The target is a Knr4/Smi1-like domain-containing protein from Bacillota.

Target sequence: MKWLNYKDSSIDIIESVEHRLQITLPEDYKQFVLKYDGGYPNPNHFKVDGKVEIFNNLISLDENEYNNIYEILEDLQDRIGDQLIPFAEDGFGNLLCFDYSADKNIVFWDHEKNHDDFKESTFVCFSFSSLIGNLF

Starting binder: GKKVLSPEDEAEYLRKRAELRAAQADIFRQMAEIFEEGIKDTAKFSRLARENARLVRKYWKEIGEILKRAR

Co-folded model of the target and the binder:
């Protein structure tokens, strides 16, 4: 597996996100983004309900990077609800998120689905490490 | 409870989606080539990544207002 366009991050950057969003991010994800913040993997496919989807890139946690987590949350406002924290994009307007209502399980938020209240998402897997290890 | 867009808003949404996909086609083709070539032109990859991010953010701003009108 190869990664492109990533940058080293820092504990301070990650803790700033946790403080501003008032959350605790998954430990396996935090360890990974210290090295691969904003990165693009290859291979990059995963499955959601038997359909192939794309892990395009990690969302940068660094407020100085273009299209970082703060900008994405501002752009989405309340369309994603308050229980999903996005960590990756599919490149087409959909998001991989940690679901804080369900033990930070990984879910896929598809903007093209006609959602009644902006909170419908689909279970993907139980952990970030499992997701990355199963990219094909 | 499924929210539904008016016919006019559905057409606008579909047009915006089509515009995004058309603009992205060449970007993703070039990104794939960079991966195949052994990842030597990282500056070009970064420019493509930033342009795609710009297109997606513009798309989100445009459809965000449309989707709020769903009834």
């Amino acid at each position: 597996m190869k990664w492109l366009n990533y940058k080293d991050s820092s504990i301070d950057i990650i803790e700033s996100v946790e403080h501003r969003l008032q959350i605790t991010l998954p430990e396996d994800y935090k360890q990974f983004v210290l090295k691969y913040d904003g990165g693009y993997p290859n291979p990059n496919h995963f499955k959601v309900d038997g359909k192939v989807e794309i892990f395009n890139n990690l969302i940068s946690l660094d407020e100085n990077e273009y299209n970082n987590i703060y900008e994405i949350l501002e752009d989405l406002q309340d369309r994603i609800g308050d229980q999903l924290i996005p960590f990756a994009e599919d490149g087409f307007g959909n998001l991989l998120c940690f679901d804080y209502s369900a033990d930070k399980n990984i879910v896929f938020w598809d903007h093209e689905k006609n959602h009644d209240d902006f909170k419908e998402s689909t279970f993907v897997c139980f952990s970030f490490s499992s997701l990355i290890g199963n990219l094909f | 409870g499924k929210k539904v867009l008016s016919p006019e808003d559905e057409a606008e949404y579909l047009r915006k989606r089509a515009e995004l996909r058309a603009a992205q086609a060449d970007i993703f083709r070039q990104m794939a080539e960079i991966f195949e070539e052994g990842i030597k032109d990282t500056a070009k990859f970064s420019r493509l990544a930033r342009e795609n991010a710009r297109l997606v953010r513009k798309y989100w701003k445009e459809i965000g207002e449309i989707l709020k009108r769903a009834r």

All structures and binding changes here were predicted by a computational model, and none was measured.

## Step 1: Y13->L

Y13, on the binder's first helix, only grazed the target's H111 and E112. Y13->L was predicted to strengthen binding, and this variant became the parent. The leucine hardly reached E112, so the benefit was probably indirect. Among several shifts elsewhere, binder N52 gained a hydrogen bond to the target's G91 backbone, while binder R21 lost its salt bridge to E112.

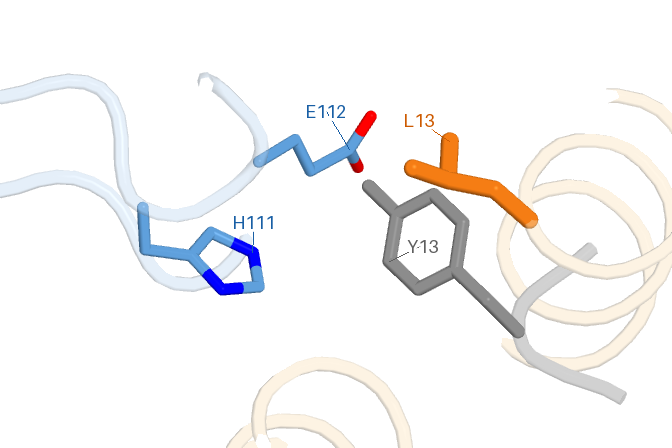
Y13->L beside target H111 and E112, with the old side chain in gray, the new one in orange and target residues in blue. Only one of the repeated predictions is pictured each time, with dashes for its possible hydrogen bonds; only those that persist from model to model count as bonds in the text.

## Step 2: S46->A

S46, on the binder's second helix, hydrogen-bonded to target N5. After S46->A, the predicted affinity was about the same, and the parent was kept. Alanine gave up the bond and merely brushed N5, which suggests that the hydroxyl had contributed little.

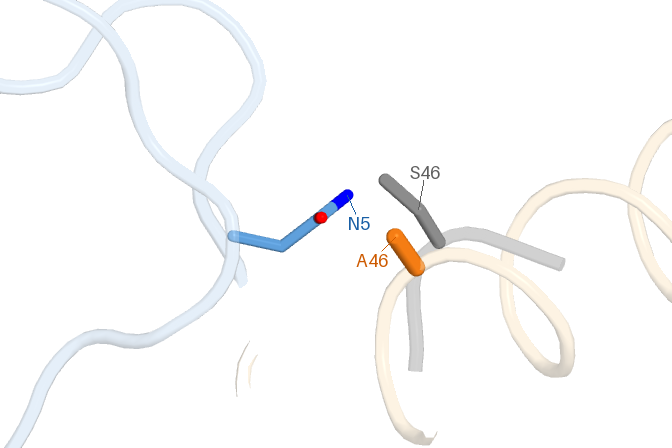
S46->A next to target N5.

## Step 3: W60->R + I63->A

Binder W60 lay against target I72, D75, L76, G93 and H111, while I63, a turn along the second helix, touched H111 and E112. Following W60->R + I63->A, the target was expected to be bound far worse than by the parent. The variant could not be placed reliably. Stripping out neighboring hydrophobic side chains may have undermined this patch, though their effects were not separated.

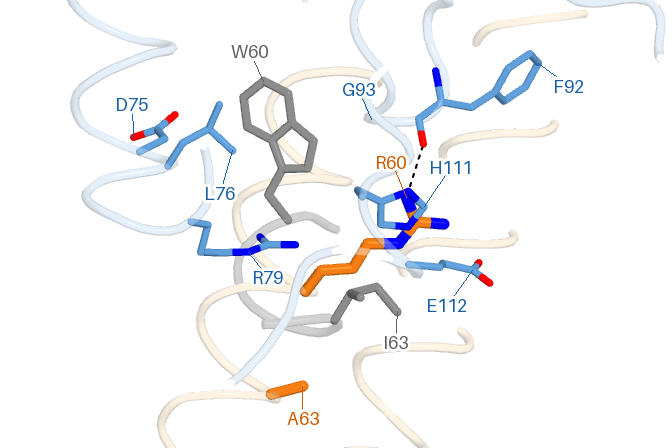
W60->R + I63->A among target D75, L76, R79, F92, G93, H111 and E112.

## Step 4: I39->G

I39, in the loop between the binder's helices, made only glancing contact with target L4. I39->G greatly weakened the modelled binding and left no dependable structure of the complex. Losing so marginal a contact does not explain the result.

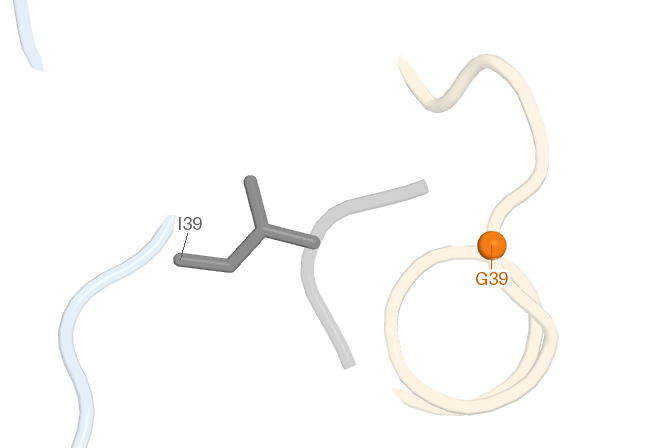
I39->G, with the old binder laid onto the new pose and no target residue close enough to draw.

## Step 5: Q24->Y

Q24, on the binder's first helix, hydrogen-bonded to the backbone of target G91 and rested on F92. After Q24->Y, the computed affinity was lower. Tyrosine still met F92 but lost the hydrogen bond, so an amide that can pair with the target's backbone probably suited this spot better than a bulky ring.

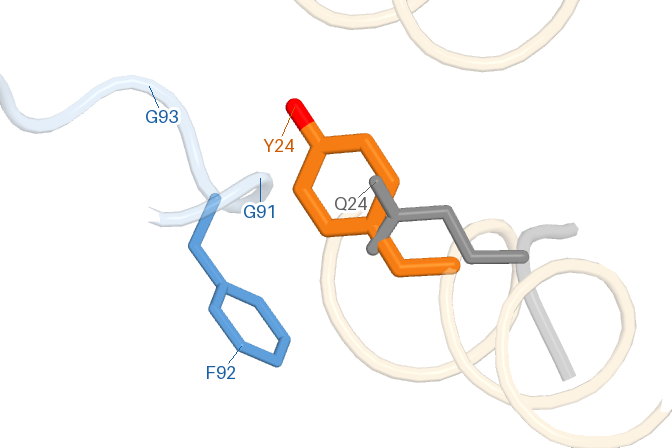
Q24->Y beside target G91, F92 and G93.

## Step 6: I39->G + Y59->M

The binder's loop residue I39 skimmed target L4, while Y59, on the second helix, leaned on target H111 and hydrogen-bonded to E112. Following I39->G + Y59->M, the target was predicted to be bound better than by the parent, and both mutations were carried forward.

G39 lightly touched target K2 and L4, and M59 settled against F92 and H111. Since I39->G alone had fared so badly on the same parent, the methionine made the difference, perhaps by fitting more flexibly between those rings. The contacts do not show how it offset a distant loop mutation.

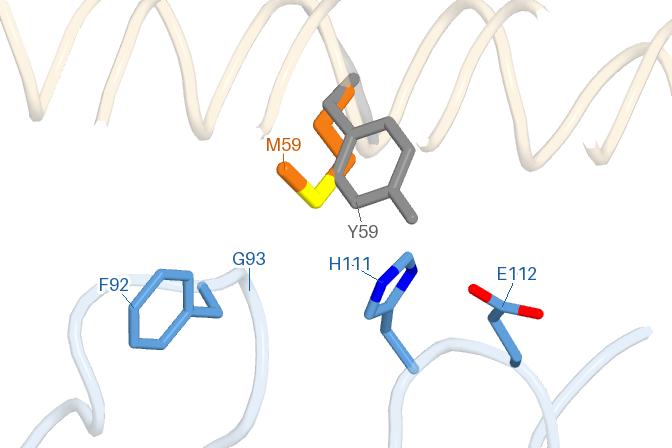
Y59->M with target F92, G93, H111 and E112.

## Step 7: I34->H + F35->L

Near the end of the binder's first helix, I34 just reached target L4, and F35 spread across K2, L4, Y40, P41 and N42. I34->H + F35->L weakened the predicted binding. H34 found no lasting partner, L35 kept only L4, and binder M31 and F45 came off target Y40 and L4, respectively. Looser packing around the patch may have mattered, but neither mutation could be blamed alone.

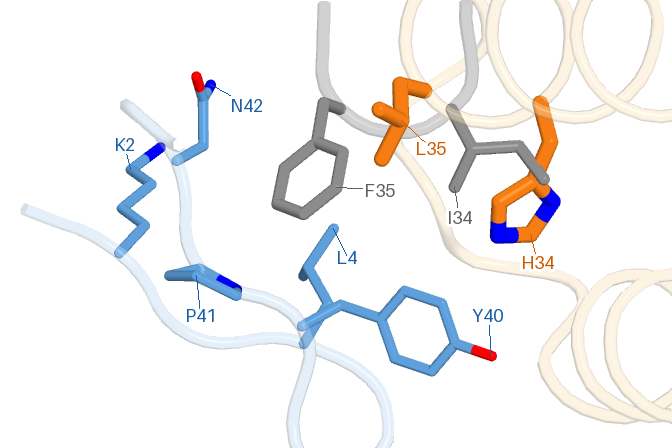
I34->H + F35->L facing target K2, L4, Y40, P41 and N42.

## Step 8: A49->Y + G64->E

On the binder's second helix, A49 sat against target Y40, and G64 scarcely touched R79. After A49->Y + G64->E, the modelled affinity was lower. Y49 hydrogen-bonded to target N67 and E89, and E64 formed a salt bridge with R79, but binder M31 lost Y40 and F35 lost K2 and P41. The larger side chains may have made their contacts at the expense of the overall fit.

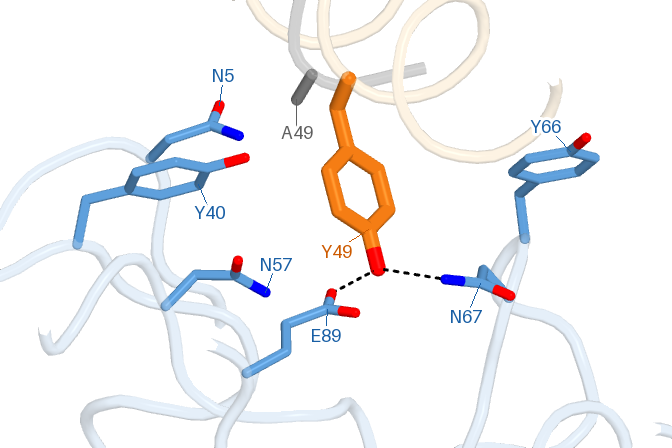
A49->Y among target N5, Y40, N57, Y66, N67 and E89.

## Step 9: K3->N + G38->E

K3, in the binder's N-terminal tail, formed a salt bridge with target D116, and loop residue G38 made a backbone hydrogen bond to target K2. Following K3->N + G38->E, binding was expected to be far worse than the parent's. No trustworthy pose emerged. The lost charge pair or a loop shape that needed glycine could have been responsible.

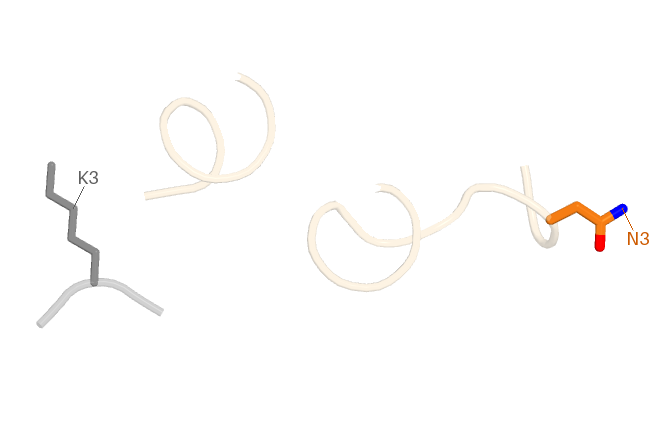
K3->N, with the old binder overlaid on the new pose and no target residue near enough to show.

## Step 10: F35->M

Binder F35 covered target K2, L4, Y40, P41 and N42. F35->M left the predicted binding essentially as it was, and the parent stayed. Methionine retained only L4, while elsewhere binder L13, R57 and W60 gained packing against target E112, E71 and L95. Either those gains compensated, or the ring's broad footprint mattered less than it appeared to.

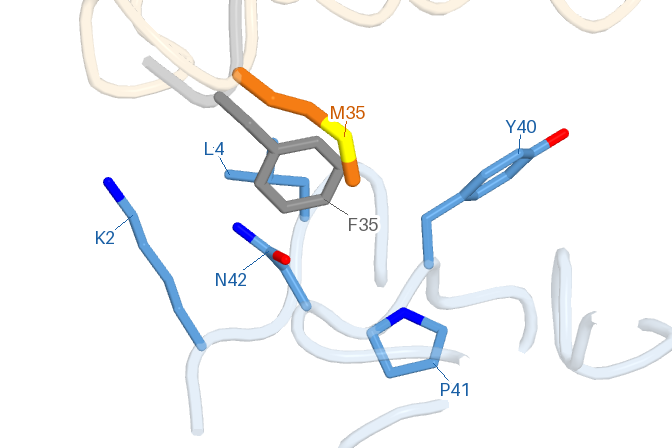
F35->M facing target K2, L4, Y40, P41 and N42.

## Step 11: K2->W + L67->N

The binder's own K2, in the tail, had no stable contact, while L67, late in the second helix, rested on target E112 and H115. After K2->W + L67->N, the computed affinity was far lower. The binder adopted a different pose, with N67 hydrogen-bonded to target D116 and W2 still unengaged. Losing nonpolar packing at 67 is a plausible cause, although the tryptophan cannot be excluded.

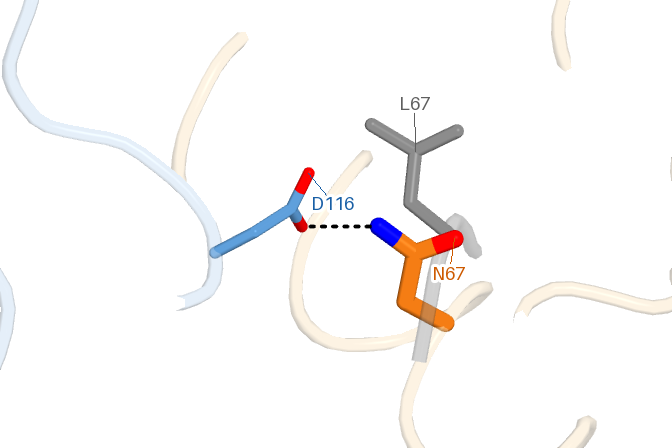
L67->N near target D116, with the old binder laid onto the new pose.

## Step 12: M59->H

Binder M59 lay against target F92 and H111. Following M59->H, the target was predicted to be bound better, and this variant became the parent. Histidine both packed against H111 and hydrogen-bonded to it, while binder L20 picked up F92 and R57 closed onto target N67 and E71. A compact polar ring may have matched this site better than either methionine or the larger tyrosine.

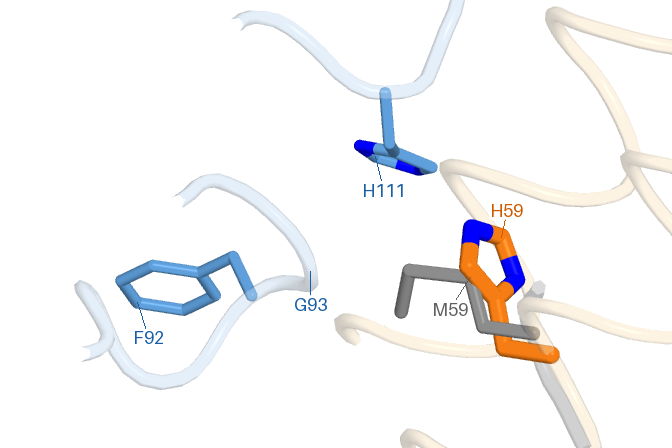
M59->H beside target F92, G93 and H111.

## Step 13: W60->R

Binder W60 nestled among target I72, D75, L76, G93, L95 and H111. W60->R left the modelled binding about where it was, so tryptophan stayed. Arginine preserved the contacts with L76, G93 and H111, including a hydrogen bond to the G93 backbone. It added a salt bridge to target E89, and binder K61 formed another with D75.

Those charge pairs probably made up for lost packing. The result casts suspicion on I63->A in step 3, although the parent had changed since then.

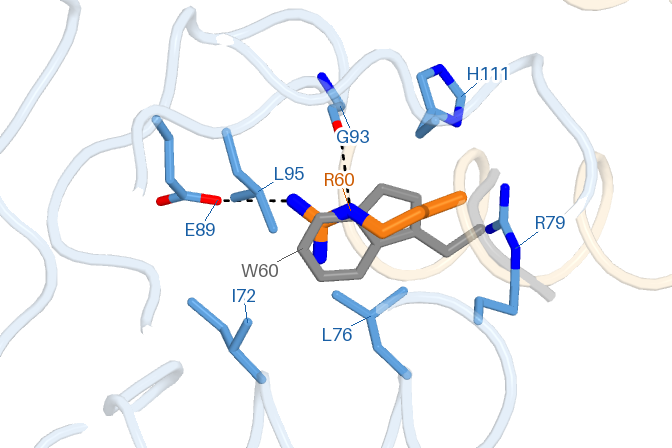
W60->R among target I72, L76, R79, E89, G93, L95 and H111.

## Step 14: L67->V

Binder L67 now leaned only on target E112. After L67->V, the predicted affinity was much the same, and the parent was retained. Valine made fleeting contact with target R79, E112, K113 and H115, suggesting that leucine's full reach was unnecessary.

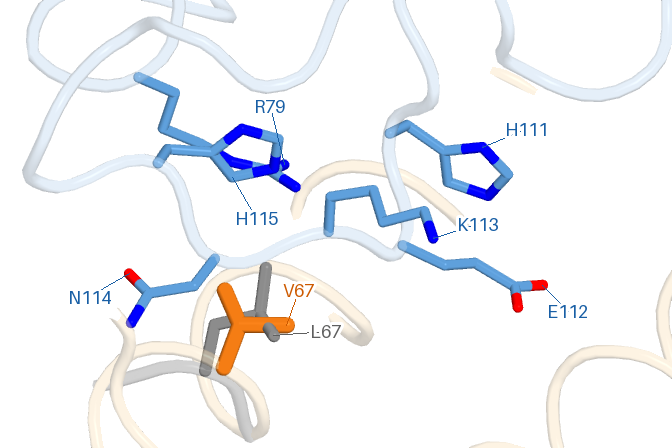
L67->V near target R79 and H111 through H115.

## Step 15: A53->D

A53, midway along the binder's second helix, tucked against target Y66 and N67. Following A53->D, the target was expected to be bound far worse than by the parent. The complex could not be modelled with confidence. Aspartate probably forced a charge into a space suited to a methyl group, with the target's acidic E89 nearby.

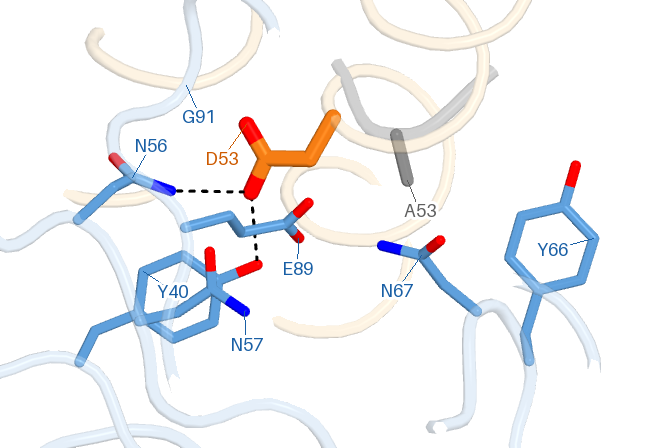
A53->D with target Y40, Y66, N67, E89 and their neighbors.

## Step 16: G64->Q

Binder G64 only brushed target R79. G64->Q weakened the computed binding. Glutamine lay along R79 and hydrogen-bonded to it, but binder F28 and N52 lost their hold on target G91, and H59 lost its packing against H111. As may have happened with glutamate in step 8, a long side chain here seemed to engage R79 while unsettling the interface elsewhere.

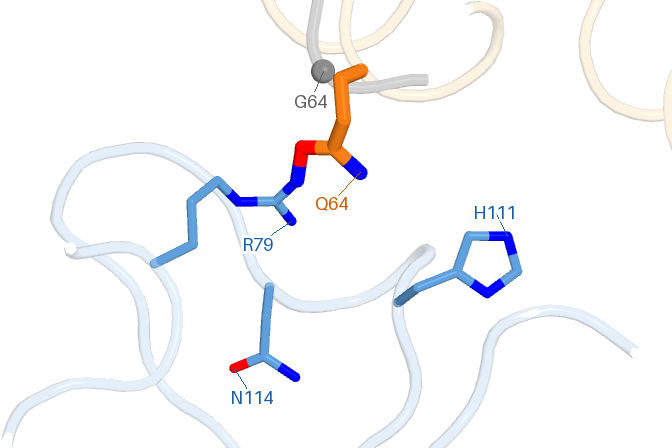
G64->Q beside target R79, H111 and N114.

## Step 17: A70->I

A70, at the binder's C-terminal end, was just within reach of target N114. After A70->I, the modelled affinity was about the same, and the mutation was not kept. Isoleucine packed against N114, but such a peripheral contact apparently added little.

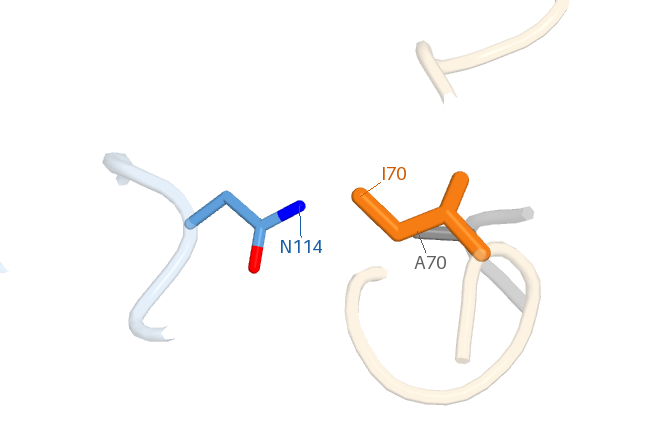
A70->I next to target N114.

## Step 18: V4->S

V4, in the binder's N-terminal tail, grazed target N114. Following V4->S, the target was predicted to be bound about as well as by the parent, which remained in place. Serine made no persistent contact, so the valine had probably contributed little.

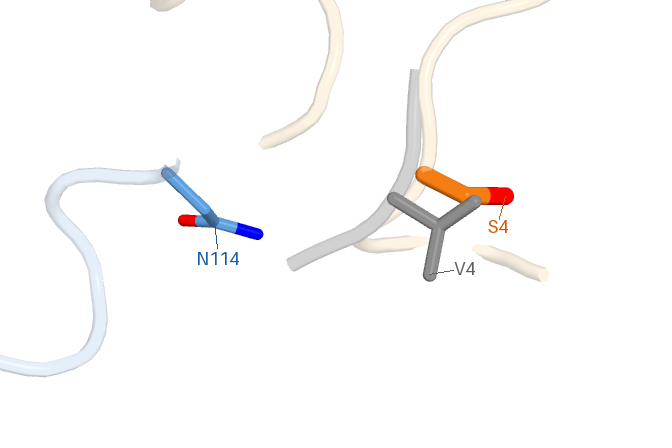
V4->S near target N114.

## The best design and what the target wants

The best design came from step 12 and carried Y13->L + I39->G + Y59->H relative to the start. It was predicted to bind far better than the starting binder, with a confidently modelled interface.

Final binder: GKKVLSPEDEAELLRKRAELRAAQADIFRQMAEIFEEGGKDTAKFSRLARENARLVRKHWKEIGEILKRAR

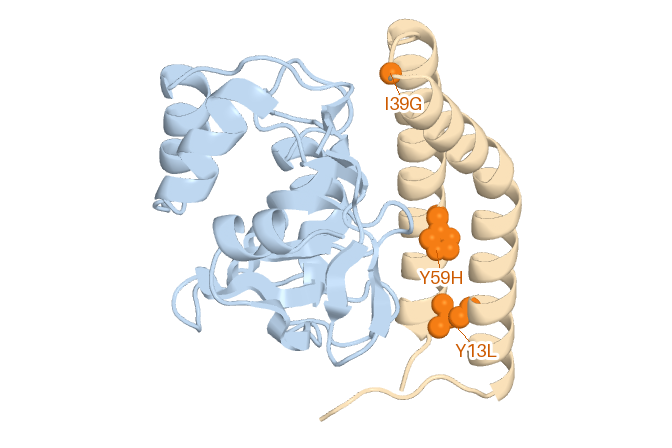
The whole final complex, with the target in pale blue, the binder in pale orange and the side chains that differ from the start as orange spheres.

The predictions favored a helical pair fitted closely around the target's G91 to G93 loop. Binder L20, R21 and F28 covered target F92, while the amides of Q24 and N52 bonded to the G91 backbone. Beside target H111, histidine did best at binder position 59, with I63 packing alongside. Position 60 accepted either tryptophan or arginine, both long enough to reach target L76 and bond to G93.

Farther along, binder M31, F35 and F45 covered the target's L4 and Y40 patch, with methionine an acceptable substitute at 35. The favored designs kept small residues at 49, 53 and 64, and positive charges at K3, R17 and R57 opposite target D116, E112 and the E71 and D75 pair, though several of these were never tested alone.

The predictions argued against aspartate at 53, a long side chain at 64 and tyrosine at 24. They also called for care in the connecting loop, where glycine at 39 was tolerated only once Y59 was replaced. Substitutions at 4, 46 and 70 made little difference, and new hydrogen bonds or salt bridges did not reliably help when existing contacts were lost in exchange.